Biochemist: The target is UPF0102 protein HCT46_00805 from Entomospira: MKVFTINISKKRGQQGEDFAATFLSKMGIKIIERNFKSVYGEVDIIGEVNHECLAFIEVKSWSTYQFSDLEYSISTRKRKRIIQTSHIYLLEHPEFELYQIRYDILFLTWRSKQLNYITNAFEGDGTPR

The starting nanobody, numbered sequentially along its chain, is: QLQLVESGGGLVQAGGSLRLSCTASGSTGVMGWFRQGPGKEREFVASIRRIGGEPYYADSVKGRFTISRDNAKNTLYLQMNSLKSEDTAVYYCAAKPLGTLDISGRHWGKGTRVTVSS

The two are predicted to dock like this:
């Protein structure tokens, strides 16, 4: 798990997911798809990392300090839905079948104008709470 | 445990061709090639499903490389044409055992070295 923290200068009215996608692209992550939905749930951003890793990225927008408590930032049920949705995506996209899989969280805190990007935020073993 | 053994690497001049092979010790589902160039991270090259799927290629090799497999021999091939110096790398075979649905179940060979001279 790695945590990236930056201060942001976001224009008023800009959508959080659009800002997240721009930040991820500047980090060298190729945005493959956004807002992918399955019967189990949805994933906000799917990105290719380092030509052999696919990241399933949840974007959270908060007006408070709650992102510092990672254990409770994404519910057990939400984590399970993200994992199940990622499995559906991989079945539909055989080109990624040999890729390493990663689950990331990106927090946007509008009042403090901070972005916190957490790689490998939870495991894909399907251990929901 | 699934074992993968690559062969066919060597020294070749730019513009030349090589054919890599990878033999698996048992039946495999998806198989593919990755490569790691000097001072670089390992990257995806190509993959192919056991049955019915189109091969997939990284953009950097499309039109120059062809992946194929012979399921009866448990063997994967990579035909590399129009080689460039940037194709210099250790090439690794990767596979999942047949019937494995686990997205984390990749097996790796030890690699075969390809050097493209100018």
């Amino acid at each position: 798990m790695k945590v990236f923290t930056i201060n942001i200068s976001k224009k008023r009215g800009q959508q959080g997911e659009d800002f997240a996608a721009t930040f991820l692209s500047k980090m060298g992550i190729k945005i493959i798809e956004r807002n992918f939905k399955s019967v189990y749930g949805e994933v906000d951003i799917i990105g290719e990392v380092n030509h052999e890793c696919l990241a399933f990225i949840e974007v959270k927008s908060w007006s408070t300090y709650q992102f510092s408590d990672l254990e409770y930032s994404i519910s057990t049920r939400k984590r399970k839905r993200i994992i199940q949705t990622s499995h559906i995506y991989l079945l539909e996209h055989p080109e990624f079948e040999l890729y390493q899989i990663r689950y990331d969280i990106l927090f946007l805190t509008w009042r403090s104008k901070q972005l916190n990007y957490i790689t490998n935020a939870f495991e894909g073993d399907g251990t929901p709470r | 445990q699934l074992q993968l053994v690559e062969s066919g690497g060597g020294l070749v001049q730019a513009g030349g061709s090589l054919r890599l092979s990878c033999t698996a010790s048992g039946s495999t589902g998806v198989m593919g090639w990755f490569r790691q160039g000097p001072g670089k991270e390992r990257e995806f090259v190509a993959s192919i499903r056991r049955i019915g799927g189109e091969p997939y290629y990284a953009d950097s090799v499309k039109g120059r490389f062809t992946i194929s497999r012979d399921n009866a021999k448990n063997t994967l091939y990579l035909q590399m044409n129009s080689l460039k110096s940037e194709d210099t790398a250790v090439y690794y075979c990767a596979a999942k055992p047949l019937g494995t649905l686990d997205i984390s179940g990749r097996h790796w060979g030890k690699g075969t070295r390809v050097t493209v001279s100018s």

Structural biologist: All structures and binding outcomes here are computed predictions, not measurements.

Biochemist: The first candidate is L101->R, at a binder leucine with no steady target contact. What happens?

Structural biologist: It is a better predicted binder and becomes the running best. The arginine makes no steady contact either, and binder R106 loses its salt bridge to target E52, so the contacts don't explain the gain.

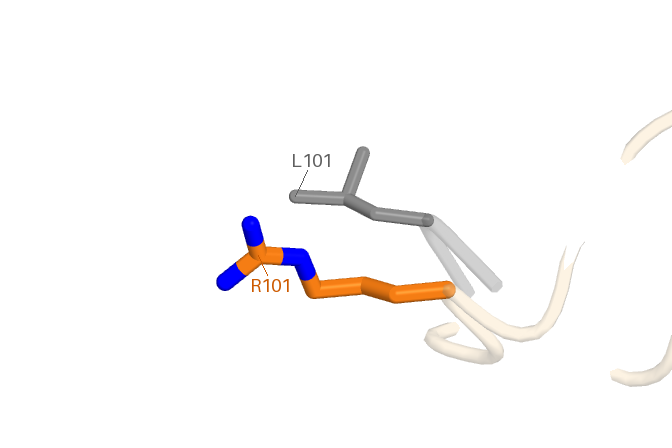
Binder L101->R, with no target residue near enough to draw; close-ups show old side chains in gray, new ones in orange and target residues in blue. These views use one predicted model apiece and draw its polar contacts as dashes; only those that persist from model to model count as bonds in the text.

Biochemist: Binder G32 just grazes target L98. What about G32->V?

Structural biologist: That is expected to hurt badly, and no reliable binding pose emerges. Glycine probably leaves room for the target's leucine that a branched side chain would take away.

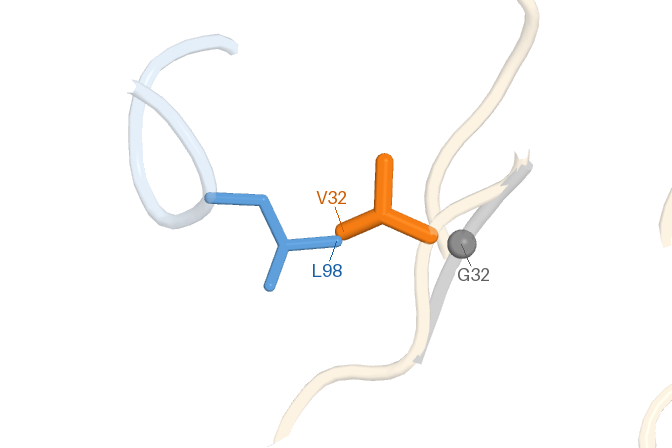
Binder G32->V beside target L98, overlaid on the earlier design's pose.

Biochemist: And I103->P with G105->S? Binder I103 rests against target H87, L90 and I101, while the glycine has no regular partner.

Structural biologist: The pair is expected to help, and both carry forward. Proline keeps only the contact with target I101, and serine adds none. The contacts don't account for the improvement, and neither replacement can be credited alone.

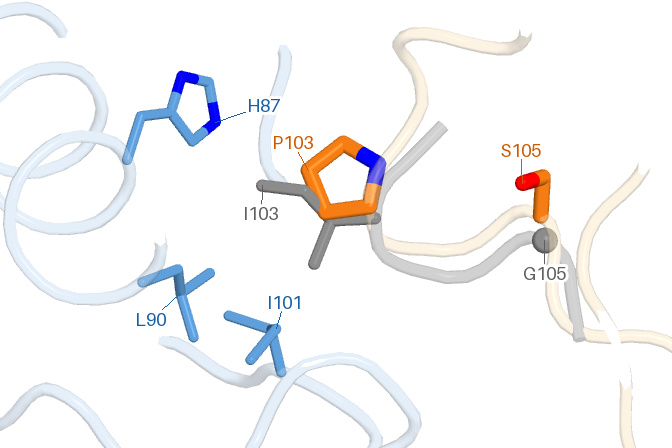
Binder I103->P and G105->S, with target H87, L90 and I101.

Biochemist: What does G53->L do, at a binder position with no lasting target contact?

Structural biologist: Predicted binding is about the same, so glycine stays. Leucine also finds no partner, presumably because this position lies outside the interface.

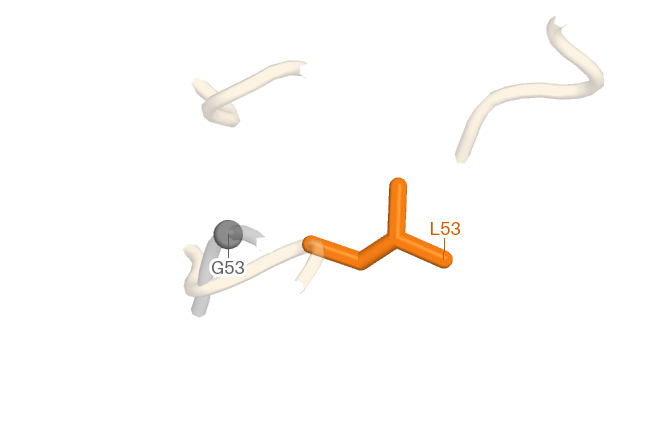
Binder G53->L, with no target residue close enough to show.

Biochemist: Binder K96 hydrogen-bonds to the backbone of target E97. How does K96->H fare?

Structural biologist: It is a far poorer predicted binder. Histidine keeps that bond and adds packing against target L98, so the contacts offer no clear cause. Lysine's positive charge or flexibility may matter beside the target's glutamate.

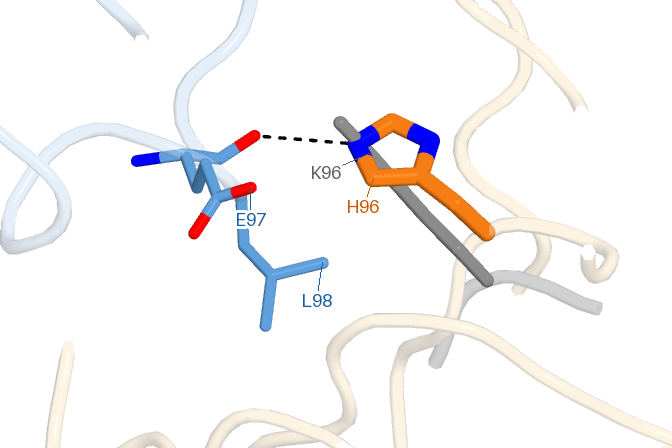
Binder K96->H, with target E97 and L98.

Biochemist: Consider S47->M with R49->I. Binder S47 brushes target L98, while binder R49 lies against target P94 and forms a salt bridge with target E97.

Structural biologist: Together they are expected to hurt greatly, leaving no dependable pose. Isoleucine cannot form the salt bridge, and methionine may crowd the target's leucine, but their effects can't be separated.

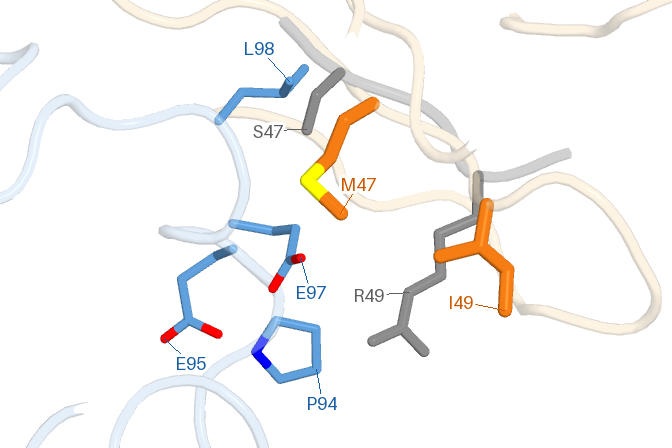
Binder S47->M and R49->I, with target P94, E95, E97 and L98.

Biochemist: What about Y56->I with R106->I? The binder's tyrosine touches target P94 and E95. Its arginine contacts target L98 and Q100 and hydrogen-bonds to that leucine's backbone.

Structural biologist: This candidate is a much poorer predicted binder and can't be placed with confidence. Isoleucine has neither tyrosine's broad ring nor arginine's reach and hydrogen-bond donors, so either loss could be responsible.

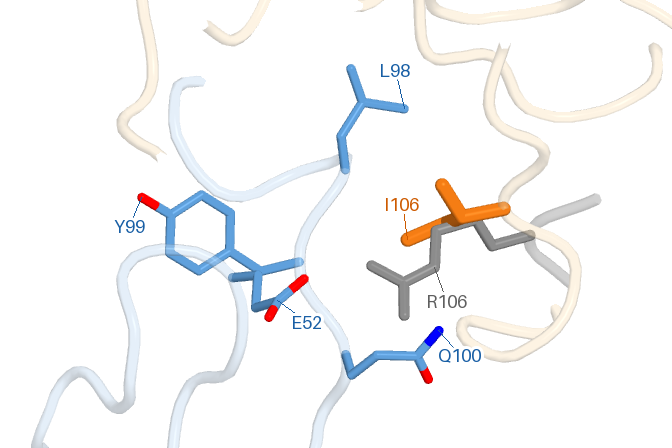
Binder R106->I, with target E52, L98, Y99 and Q100.

Biochemist: And R49->Y with P103->N? Binder R49 has its contact with target P94 and its salt bridge to target E97, and binder P103 touches target I101.

Structural biologist: They are expected to hurt substantially. Tyrosine packs against target P94 and E97 and hydrogen-bonds to the latter, while asparagine still meets target I101. Losing arginine's charge may be costly, even though binder K96 gains a salt bridge to target E97, but the asparagine could also contribute.

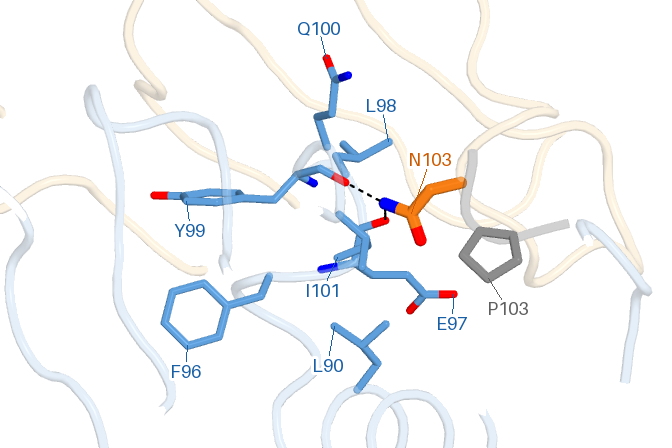
Binder P103->N, with target residues including L90, Q100 and I101.

Biochemist: Next is V30->D with D102->N. Binder V30 sits against target E97 and L98, and binder D102 has no consistent contact.

Structural biologist: The result is a far poorer predicted binder. The new aspartate lies against target E97, suggesting repulsion between like charges, and binder positions 30 and 106 both stop packing against target L98. Binder K96 gains a salt bridge to target E97 and binder P103 reaches target H87, apparently without compensating. The asparagine has no steady partner, though its effect isn't isolated.

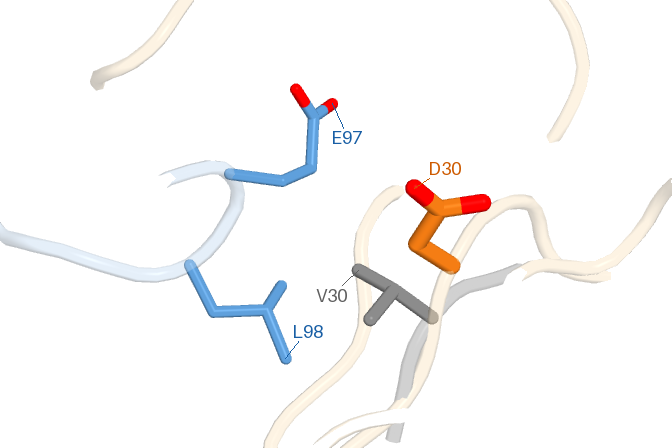
Binder V30->D, with target E97 and L98.

Biochemist: Suppose that same valine changes by V30->H, alongside A94->V, where the binder's alanine lightly touches target L98?

Structural biologist: That combination is expected to hurt. Histidine still meets target E97 and L98, and the new valine only skims that leucine. Binder K96 gains a salt bridge to target E97, while binder E41 loses its hydrogen bond to target N50. The added bulk may shift the fit.

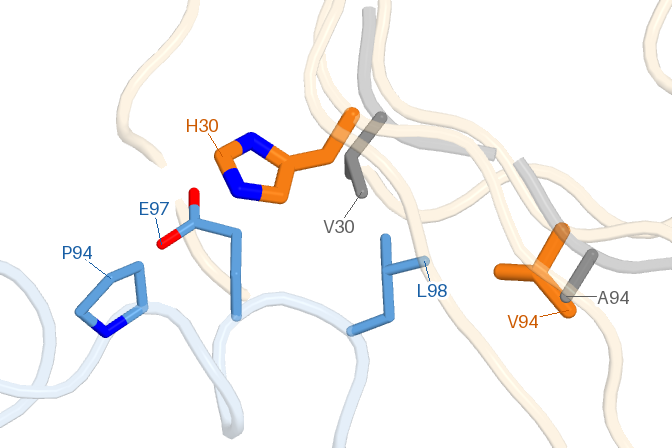
Binder V30->H and A94->V, with target P94, E97 and L98.

Biochemist: How about P103->I with S104->N? Binder P103 touches only target I101, and binder S104 has no steady contact.

Structural biologist: This is a better predicted binder, and both replacements join the running best. Isoleucine, the starting residue, again covers target H87, L90 and I101. Asparagine packs against target Q100 and I101, hydrogen-bonding to the glutamine and to the isoleucine's backbone. Nonpolar packing beside new hydrogen bonds plausibly explains the gain, though neither replacement appears alone.

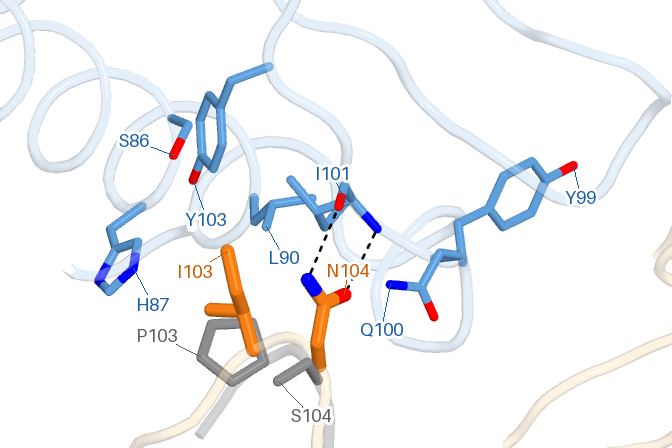
Binder P103->I and S104->N, with target residues including H87, L90, Q100 and I101.

Biochemist: On this background, what does G53->L do? The binder's glycine still has no regular partner.

Structural biologist: Again it leaves predicted binding essentially unchanged and isn't kept. The leucine makes no lasting contact, which fits a position away from the target.

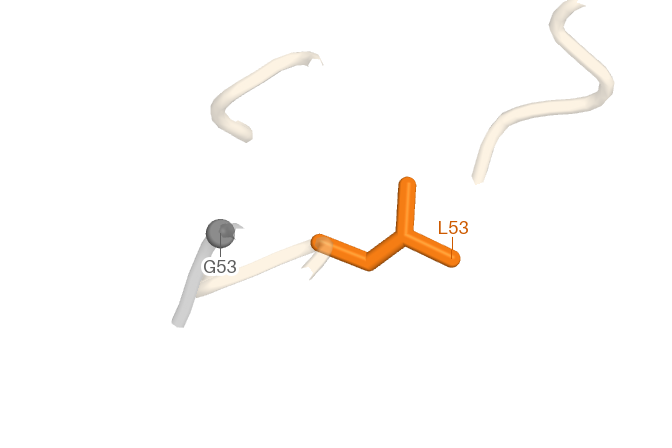
Binder G53->L, with no target residue within drawing range.

Biochemist: Take G32->L with I103->V. Binder G32 grazes target L98, and binder I103 contacts target H87, L90 and I101.

Structural biologist: The pair is expected to hurt severely, with no convincing pose. Valine may shorten the reach of binder position 103, but crowding at 32 seems likelier, given the result for G32->V alone.

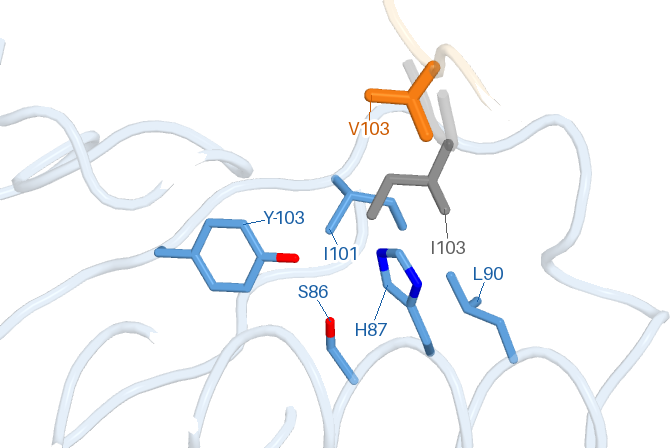
Binder I103->V, overlaid on the earlier design's pose, with target residues including H87, L90 and I101.

Biochemist: And G32->Y with A95->V? Both binder residues make only glancing contact with target L98.

Structural biologist: That gives a much poorer predicted binder, again without a trustworthy pose. Both add bulk near the target's leucine, so lack of space is a reasonable inference, although the valine's share is unknown.

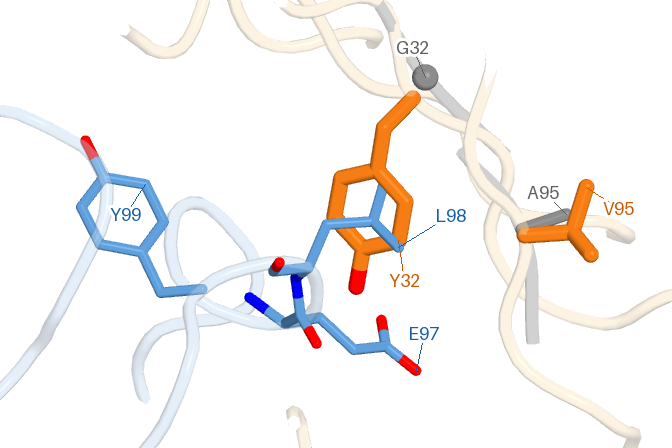
Binder G32->Y and A95->V, overlaid on the earlier design's pose, with target E97, L98 and Y99.

Biochemist: What of S47->W with N104->W? Binder S47 brushes target E95 and L98, while binder N104 hydrogen-bonds to target Q100 and I101.

Structural biologist: These are expected to hurt a great deal, and the binder's placement becomes uncertain. Tryptophan may be too large at either site and probably can't reproduce asparagine's hydrogen bonds.

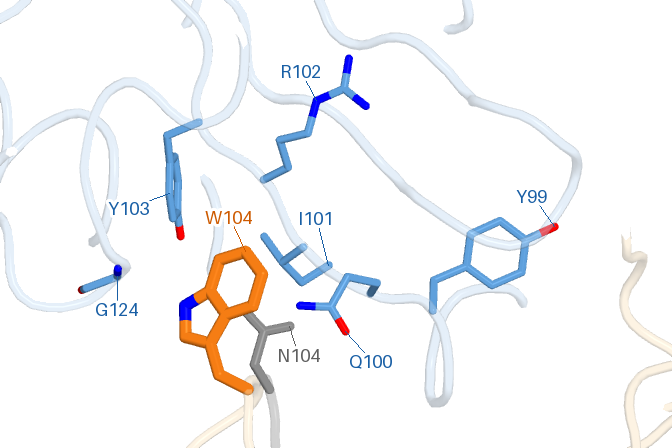
Binder N104->W, with target residues including Q100, I101 and R102.

Biochemist: In the running best, binder R49 rests only against target P94. What does R49->H do?

Structural biologist: It makes a poorer predicted binder, so arginine stays. Histidine keeps that contact and adds a hydrogen bond to target E97, so the contacts alone don't explain the drop. Arginine's positive charge may better suit this acidic loop, even without a salt bridge.

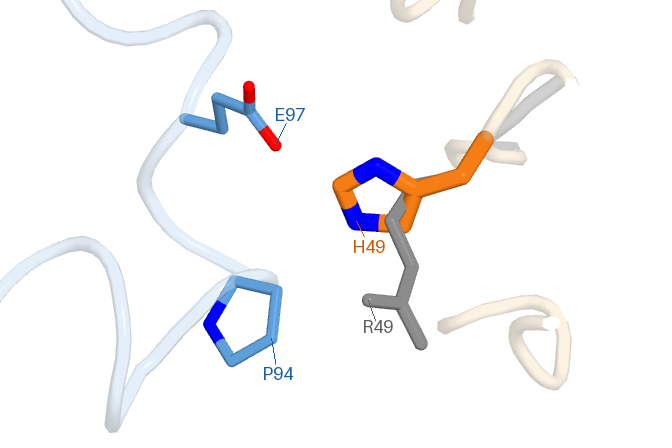
Binder R49->H, with target P94 and E97.

Biochemist: Which candidate is best overall?

Structural biologist: The one carrying L101->R, S104->N and G105->S, with binder position 103 back at isoleucine. It is a far better predicted binder than the start, and its modelled interface is moderately confident.

Its sequence is: QLQLVESGGGLVQAGGSLRLSCTASGSTGVMGWFRQGPGKEREFVASIRRIGGEPYYADSVKGRFTISRDNAKNTLYLQMNSLKSEDTAVYYCAAKPLGTRDINSRHWGKGTRVTVSS

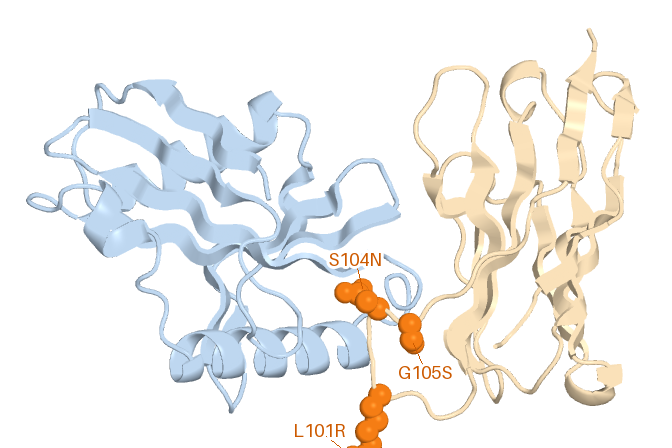
The whole final complex, with the target in pale blue, the binder in pale orange and side chains that differ from the start as orange spheres.

Biochemist: So what does this target want from a binder?

Structural biologist: The predictions favor a close fit around target L98, supplied by binder V30, F34, A94 and R106, with glycine at binder position 32 apparently leaving room. Along the acidic target loop from P94 to E97, they favor the binder's positive R49 and K96, with aromatic Y56 alongside.

On one flank, the best candidate sets nonpolar I103 against the target's helix and strand, while its small polar N104 hydrogen-bonds to that strand. On the other, binder R106 forms a salt bridge with target E52, and binder F44 pairs backbone to backbone with target H51. Binder R101 and S105 are retained without a clear structural explanation.

The predictions argue against enlarging binder position 32 or putting histidine at 49 or 96. More tentatively, since the evidence comes from paired replacements, they disfavor negative charge at binder position 30, bulk at 47 or 104, and giving up binder Y56 and R106.